The starting design is a 124-residue nanobody directed at a bacterial NIPSNAP domain-containing protein. All structures and binding effects described here come from computer modelling, not from measurement. Residues are numbered sequentially along each chain, without an antibody numbering scheme.

Target sequence: MSIVELRQYTLRPGARETLIGLFEREFVVGQHAVGITVGGRFRDLDDPDRFVWLRAFPDMAHRRRALEAFYTGPVWRKYRDAANATMVDSDDVLLLRGPCFDAEPGTREVVATICRPSDAAAFDAYAARHLRSGHALHRTEHAANDYPLLPVRTGQDVRVWFGPAEPPPWPIQRLRLEPVTT

Starting nanobody: QVQLVESGGGLVQPGGSLRLSCAASGFTFSDYAMGWFRQDPGKEREFVAALSWLGDKTAYADSVKGRFTISRDNAKNTLYLQMNNPKPEDTAVYYCARSWGSIYYIRPEDVDYWGQGTQVTVSS

Predicted starting complex, target first:
């Protein structure tokens, strides 16, 4: 189990491929170099201006140090203006506990499901019946955000998984995602 | 348990102003995106304005940009819509809305709680 950020960016119209190109050339390697594991990167198939991606850290303390290293480091300093020029909103971030998900090579579409269960026991019963390890189940990490320069959503208690399953009783978002890598 | 109660609707003259309020209770107000929708008789609910959960991003329908301003007061758990220079086509029932996630491309099915609505009538 690791700390995972699920990040949903809203980009300026027409700018999604510009950000994806920059991200794949520079930010994947740059983040790996400071100990961040970059997971899946996705186009939203229903929103042409949304880019969805994951990154993972061993724990909250490692997250704080790695984020500081990346965002004060040379890759971010060199490319931050170009990245920020593509963005309308980069603050839709869920802080989760779970595995660092990426789709298998050749996957054309993955569905991400976010739900807000009425209680934990009801969710555990749903998950025992309908979810398997391949779904990469995540839950909200409730620890305080110790890197506040990058906001994360607070006051939420959600579950997130990838791949098909029986629809849950408490869905709040369903994302149809196309992996950006080939 | 979640309640959204609109007030401040009524009759307004073109070129005047009106301020709508939405009192929120039953949830932590600052954890959600909030917005306003409106509905003419016989039509679907139409997006008017939204404000991100951090309160720093806004979105407006093109028909109201420059005339309407969305804001909120977290201490009072109240969302506002300031309607300046209203036009007859702004006549509608206005609904307060709570939403998850992004304020961009927000649709009525993305709203998880609605208020009961307040009538705004702009005289012709």
């Amino acid at each position: 189990m690791s700390i995972v950020e699920l990040r949903q960016y809203t980009l300026r119209p027409g700018a999604r491929e510009t950000l994806i190109g920059l991200f794949e050339r520079e930010f994947v390697v740059g983040q790996h170099a400071v100990g961040i594991t970059v997971g899946g990167r996705f186009r939203d198939l229903d929103d042409p201006d949304r880019f969805v991606w994951l990154r993972a850290f061993p724990d909250m303390a490692h997250r704080r140090r790695a984020l500081e290293a990346f965002y004060t480091g040379p890759v971010w300093r060199k490319y931050r203006d170009a990245a920020n020029a593509t963005m309308v909103d980069s603050d839709d971030v869920l802080l989760l506990r779970g595995p660092c998900f990426d789709a298998e090579p050749g996957t054309r579409e993955v569905v991400a499901t976010i739900c807000r269960p009425s209680d934990a026991a009801a969710f555990d019963a749903y998950a025992a019946r309908h979810l398997r390890s391949g779904h990469a189940l995540h839950r909200t990490e409730h620890a305080a955000n110790d890197y506040p320069l990058l906001p994360v959503r607070t006051g939420q208690d959600v579950r997130v998984w990838f791949g098909p399953a029986e629809p849950p009783p408490w869905p709040i978002q369903r994302l149809r995602l196309e992996p950006v890598t080939t | 348990q979640v309640q959204l109660v609109e007030s401040g609707g009524g009759l307004v003259q073109p070129g005047g102003s009106l301020r709508l309020s939405c009192a929120a209770s039953g949830f932590t107000f600052s954890d959600y995106a909030m917005g306003w929708f409106r509905q003419d008789p016989g039509k679907e609910r139409e997006f008017v304005a939204a404000l991100s959960w951090l309160g720093d991003k806004t979105a407006y329908a093109d028909s109201v940009k420059g005339r309407f301003t969305i804001s909120r007061d977290n201490a009072k758990n109240t969302l506002y819509l300031q309607m300046n220079n209203p036009k007859p086509e702004d006549t509608a029932v206005y609904y307060c809305a709570r939403s998850w996630g992004s304020i961009y491309y927000i649709r009525p099915e993305d709203v998880d709680y609605w208020g009961q609505g307040t009538q705004v009538t702009v005289s012709s």

All three CDR loops reach the target. In CDR1, Asp31 hydrogen-bonds to target Thr154 and Gln156. In CDR2, Trp53 lies along target Pro151, Val152 and Arg153, while Leu54, Asp56 and Lys57 gather near target Asp91. In CDR3, Trp100 nestles among target residues including Leu94, Ile114 and Ile172, Tyr104 and Tyr105 meet an aspartate-rich surface, and Asp112 pairs with target Arg116. This design is the first lead.

## Candidate 1: Ser102

S102N is predicted to bind more weakly than the starting design. Ser102 only grazes target Thr10, Arg50 and Asp92, whereas the longer asparagine rests against Arg50. Elsewhere, the binder's Trp100 trades contacts with target Ile172 and Gln173 for others, and its Tyr105 loses a hydrogen bond to target Asp49. These shifts may outweigh the local gain.

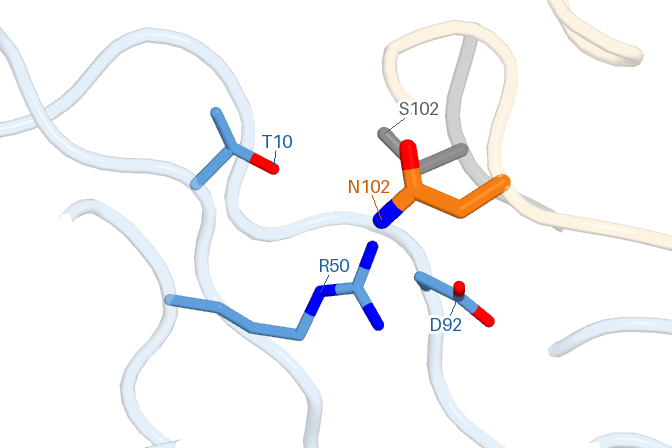
S102N near target Thr10, Arg50 and Asp92, with the old side chain in gray, the new one in orange and target residues in blue. Only one of the repeated predictions is pictured each time, with dashes for its possible hydrogen bonds; the discussion ignores those that don't recur across predictions.

## Candidate 2: Leu54 and Tyr104

With L54F/Y104N, predicted binding is much weaker. In the lead, Leu54 touches target Asp91 and Pro151, and Tyr104 covers target Thr10, Val88 and Asp89. The candidate cannot be placed reliably, so either the added bulk at 54 or the missing ring at 104 could be responsible.

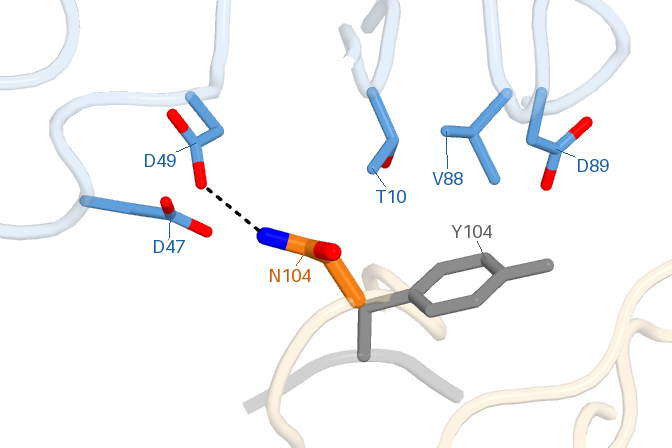
Y104N with target Thr10, Val88 and Asp89.

## Candidate 3: Ser52, Ser102 and Tyr105

S52N/S102N/Y105R is predicted to bind more tightly and becomes the current lead. Asn52 brushes target Asp89, and Asn102 hydrogen-bonds to target Arg50. Arg105 gives up the tyrosine's bond to target Asp49 but stays against Asp47, where positive charge should be welcome. The binder's Tyr104 gains a hydrogen bond to target Asp89, while Lys57 loses its salt bridge to target Asp91. Since S102N alone was unfavorable, the gain probably depends on one or both of its companions.

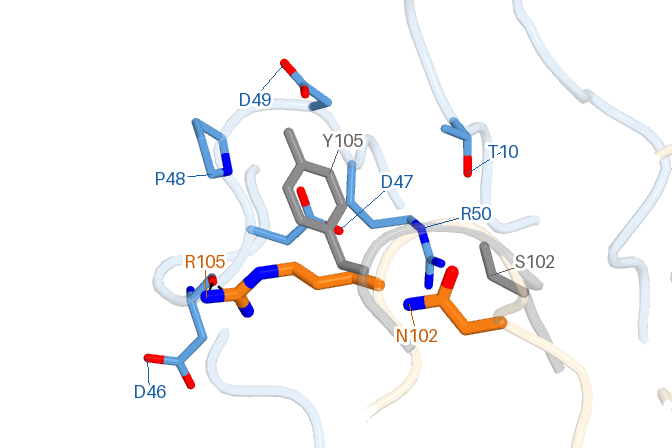
Y105R and S102N near target Asp47, Asp49 and Arg50.

## Candidate 4: Trp53

W53Q makes predicted binding much weaker. The broad indole spans target Pro151, Val152 and Arg153, but glutamine hardly reaches Arg153, and neighboring Leu54 loses its contacts too. New salt bridges from the binder's Lys57 to target Asp89 and Asp91 do not compensate, suggesting that close packing matters more here than extra charge pairs.

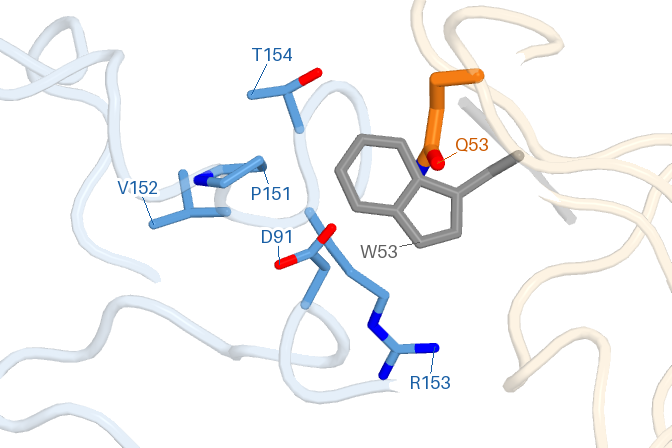
W53Q beside target Pro151, Val152 and Arg153.

## Candidate 5: Tyr104

On its own, Y104N is predicted to bind far more weakly than the current lead. Tyrosine supplies both a flat surface against target Thr10 and Val88 and a hydrogen bond to Asp89. With asparagine, no dependable binding arrangement emerges, probably because it is too small to do both jobs. This change may also be enough to explain candidate 2.

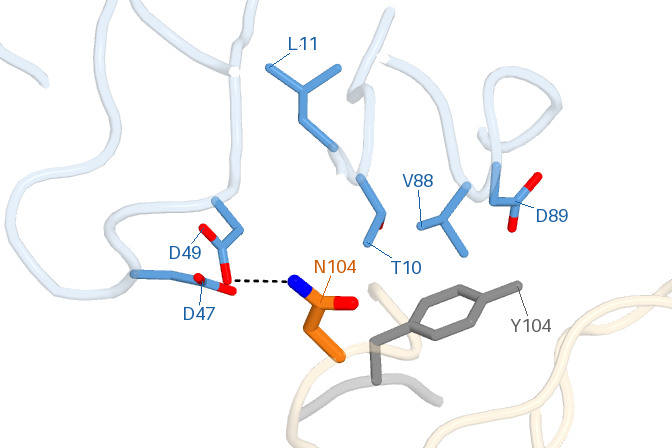
Y104N among target Thr10, Leu11, Val88 and Asp89.

## Candidate 6: Lys57 and Trp100

Predicted binding is much weaker for K57I/W100F, and its position on the target is uncertain. Isoleucine removes a positive charge beside target Asp89. Phenylalanine offers a smaller ring where Trp100 contacts target Leu94, Ile114, Arg153, Gln156 and Val158. Either could be costly.

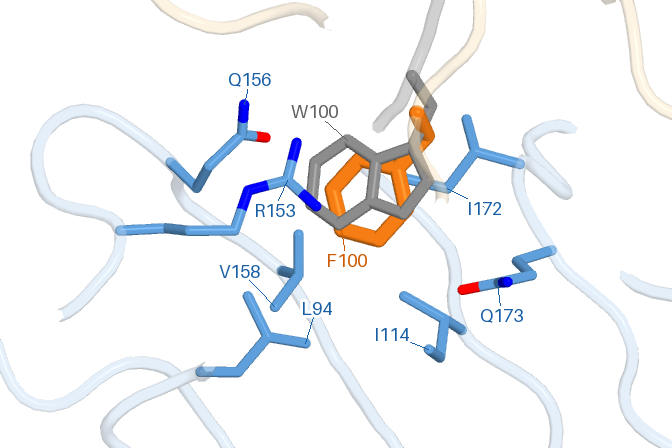
W100F with target Leu94, Ile114, Arg153 and Val158.

## Candidate 7: Trp100 and Asn102

W100R/N102S is also predicted to bind far more weakly, with no reliable placement. Arginine brings charge to a partly hydrophobic site already bordered by target Arg153, and serine removes the amide that bonded to target Arg50. The starting design accommodates Ser102, so W100R is the likelier cause, though it is not tested alone.

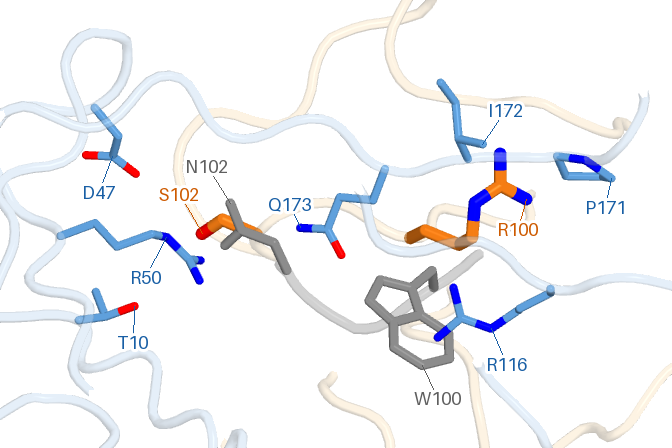
W100R and N102S with target Arg50, Arg116, Ile172 and Gln173.

## Candidate 8: Asp31 and Tyr104

For D31V/Y104A, predicted binding is much weaker. Asp31 touches target Gly155 and makes a backbone hydrogen bond with Gln156, which valine could in principle keep. Alanine, however, cannot replace the ring and hydroxyl of Tyr104. The complex is too uncertain to inspect, but the result fits a need for tyrosine there.

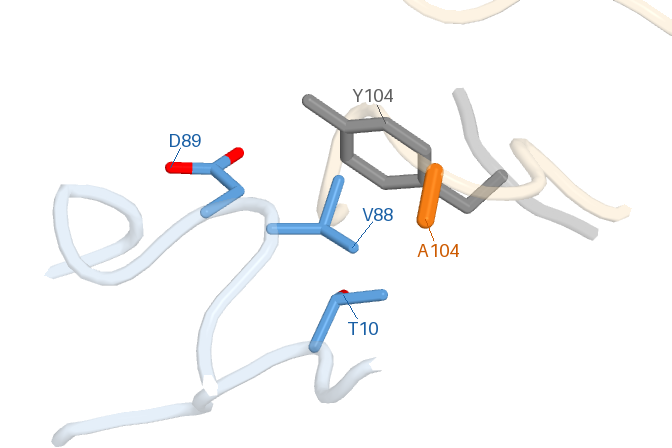
Y104A beside target Thr10, Val88 and Asp89.

## Candidate 9: Asp56 and Ser99

D56N/S99T gives stronger predicted binding and takes over as the current lead. Asp56 sat close to another negative charge, target Asp91, whereas asparagine has a similar shape, no charge and only a glancing contact. Position 99 makes no lasting contact before or after. The binder's Asn102 gains a hydrogen bond to target Asp47, and Leu54 slips off target Asp91. Relief of repulsion is a plausible explanation, although Thr99 may contribute by shaping CDR3.

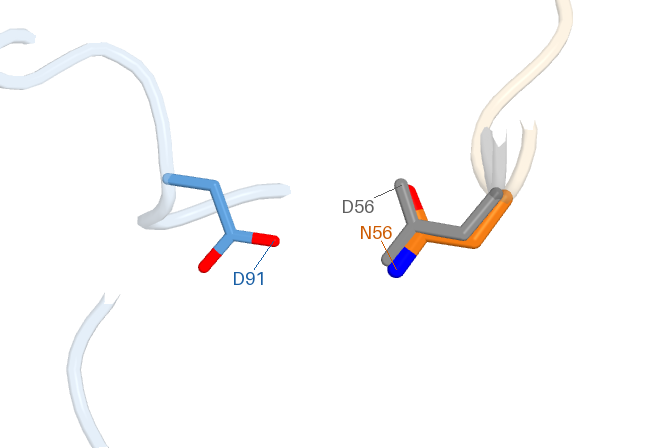
D56N next to target Asp91.

## Candidate 10: Asn52, Arg98 and Trp100

N52D/R98K/W100R is predicted to bind more weakly, and it sits differently on the target. Asp52 forms a salt bridge with target Arg153, and Lys98 avoids the like-charge encounter that Arg98 had with target Arg116. Arg100, though, keeps none of the tryptophan's contacts, including its hydrogen bond to target Gln173. Losing that anchor probably outweighs the better charge pairing.

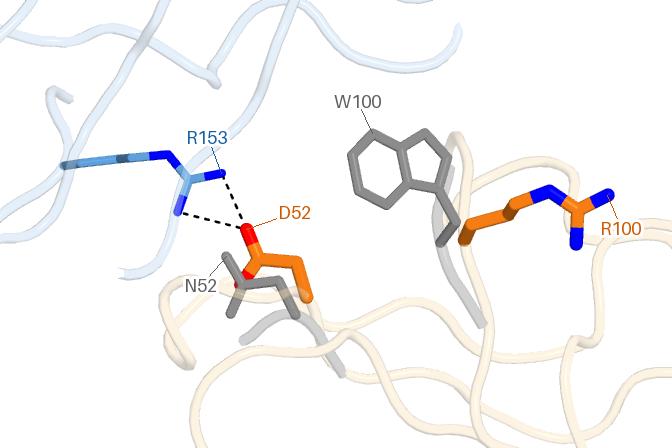
W100R and N52D with target Arg153, the old binder laid onto the new pose.

## Candidate 11: Asp31 and Asn102

Predicted binding becomes much weaker with D31H/N102F. His31 keeps the backbone hydrogen bond with target Gln156 and touches Thr154 and Gly155. Phe102 still leans on target Arg50 but cannot reproduce asparagine's hydrogen bonds to it and Asp47. A nonpolar ring may suit this charged spot poorly, though His31 could share the cost.

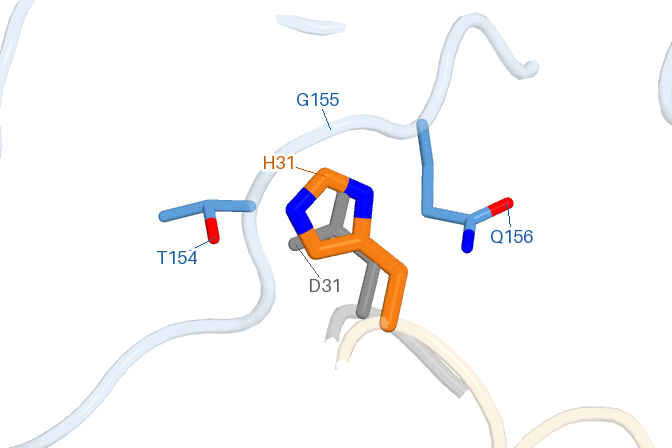
D31H near target Thr154, Gly155 and Gln156.

## Candidate 12: Asn102 and Asp112

N102D/D112R is predicted to bind more weakly. Asp102 gains a salt bridge to target Arg50 but loses the hydrogen bond to Asp47, whose charge it now shares. Reversing the charge at 112 breaks the salt bridge with target Arg116, leaving the arginine just skimming Pro171. The new ion pair apparently does not repay these losses.

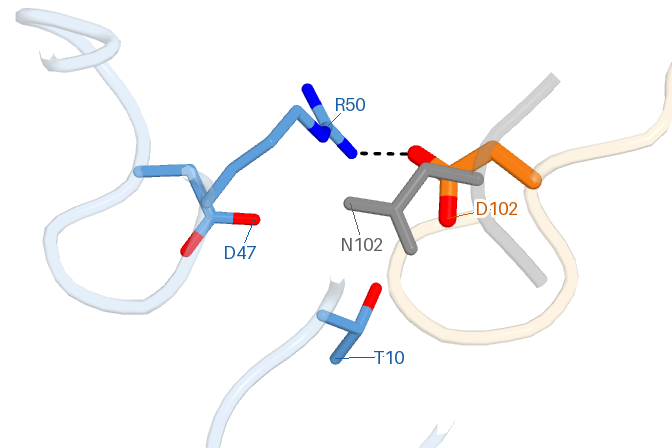
N102D with target Thr10, Asp47 and Arg50.

## Candidate 13: Phe29

F29L is predicted to bind more tightly, making it the current lead. Neither side chain holds a contact with the target, so the effect is presumably indirect, perhaps through how the loops settle. The binder's Asp31, Trp53 and Leu54 gain packing against target Thr154, Pro151 and Asp91, respectively. Meanwhile, Lys57 loses contact with target Asp89, and Asn102 loses its hydrogen bond to target Arg50.

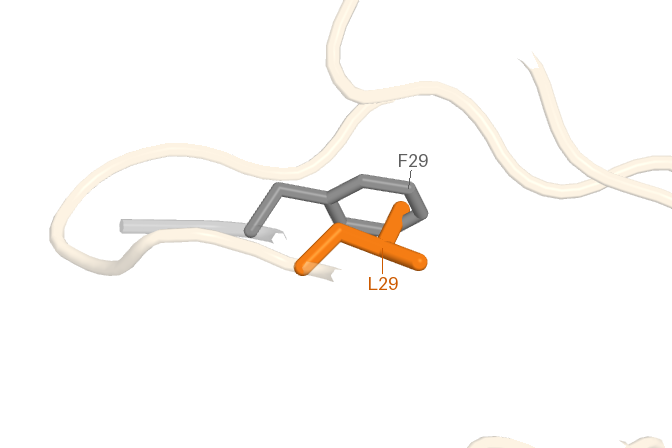
F29L, with no target residue close enough to be drawn.

## Candidate 14: Tyr32

With Y32G, predicted binding is far weaker. The tyrosine ring lies against target Arg116, a favorable partner for an aromatic face, while glycine only brushes target Arg153 and Gln156. The binder's Trp100 picks up contacts with target Ile114 and Arg116, but these seem not to replace the ring. Glycine may also loosen CDR1.

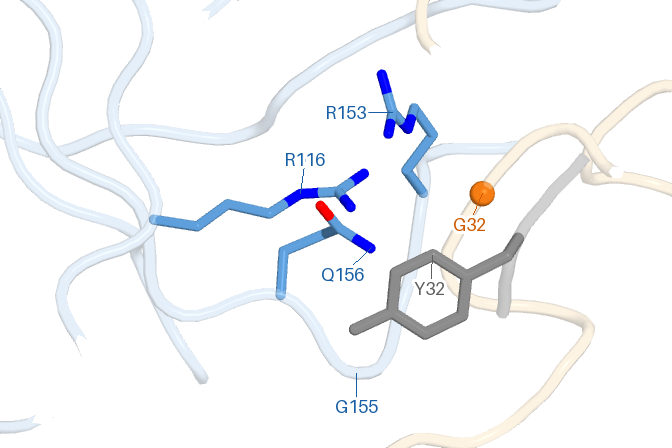
Y32G near target Arg116, Arg153 and Gln156.

## Candidate 15: Tyr32 and Asn102

Y32R/N102R is predicted to bind much more weakly. Arg32 replaces the aromatic contact with a positive charge close to target Arg116 and Arg153. Arg102 makes salt bridges to target Asp44 and Asp47 but also approaches Arg50, and the binder's Asp31 loses its hold on target Thr154. Repulsion and lost packing plausibly outweigh the new bridges.

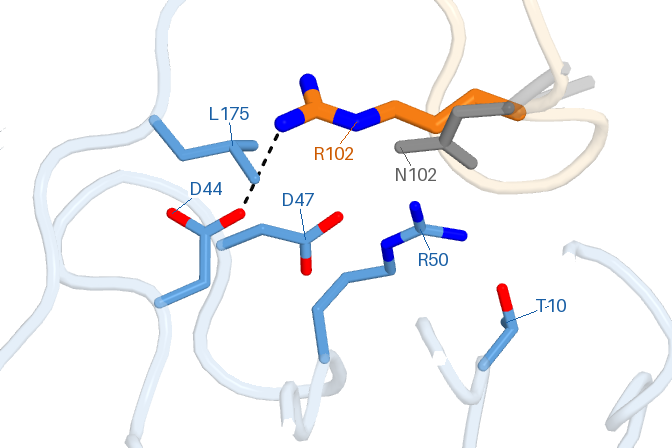
N102R among target Asp44, Asp47 and Arg50.

## What the target asks of a binder

The best design is candidate 13, carrying F29L/S52N/D56N/S99T/S102N/Y105R. It is predicted to bind much more tightly than the starting nanobody, with a confidently modelled interface.

Final sequence: QVQLVESGGGLVQPGGSLRLSCAASGFTLSDYAMGWFRQDPGKEREFVAALNWLGNKTAYADSVKGRFTISRDNAKNTLYLQMNNPKPEDTAVYYCARTWGNIYRIRPEDVDYWGQGTQVTVSS

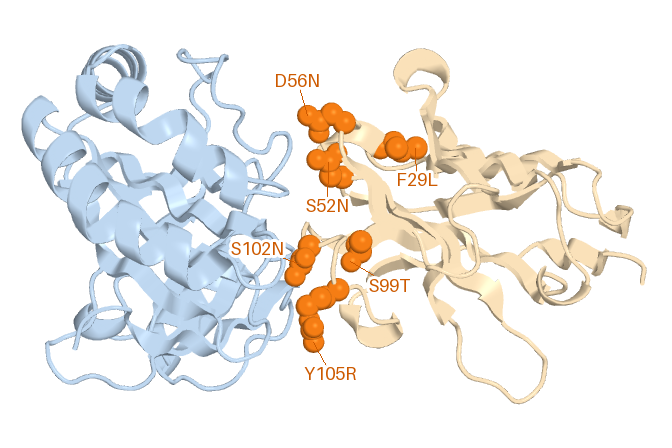
The final complex, with the target in pale blue, the binder in pale orange and side chains that differ from the start as orange spheres.

The predictions favor keeping the binder's aromatic framework of contacts: Tyr32 against target Arg116, Trp53 along target Pro151 to Arg153, and Tyr104 across target Thr10, Val88 and Asp89. Each is supported by a single change. Trp100, beside target Leu94, Ile172 and Gln173, also appears central, although it was only replaced in combinations.

Around these rings, the predictions favor matching local charge, with Arg105 paired to target Asp47, Asp112 paired to target Arg116, and neutral Asn56 near target Asp91. A neutral polar residue at 102 seems to suit the gap between target Asp47 and Arg50, but asparagine's value depends on context. All of these preferences rest on combined changes. Away from the contact surface, leucine is favored over phenylalanine at 29.

The changes to avoid, on this modelling, are those that shrink the aromatic side chains, put arginine at binder position 32 or 100, or gain a salt bridge at the expense of established packing.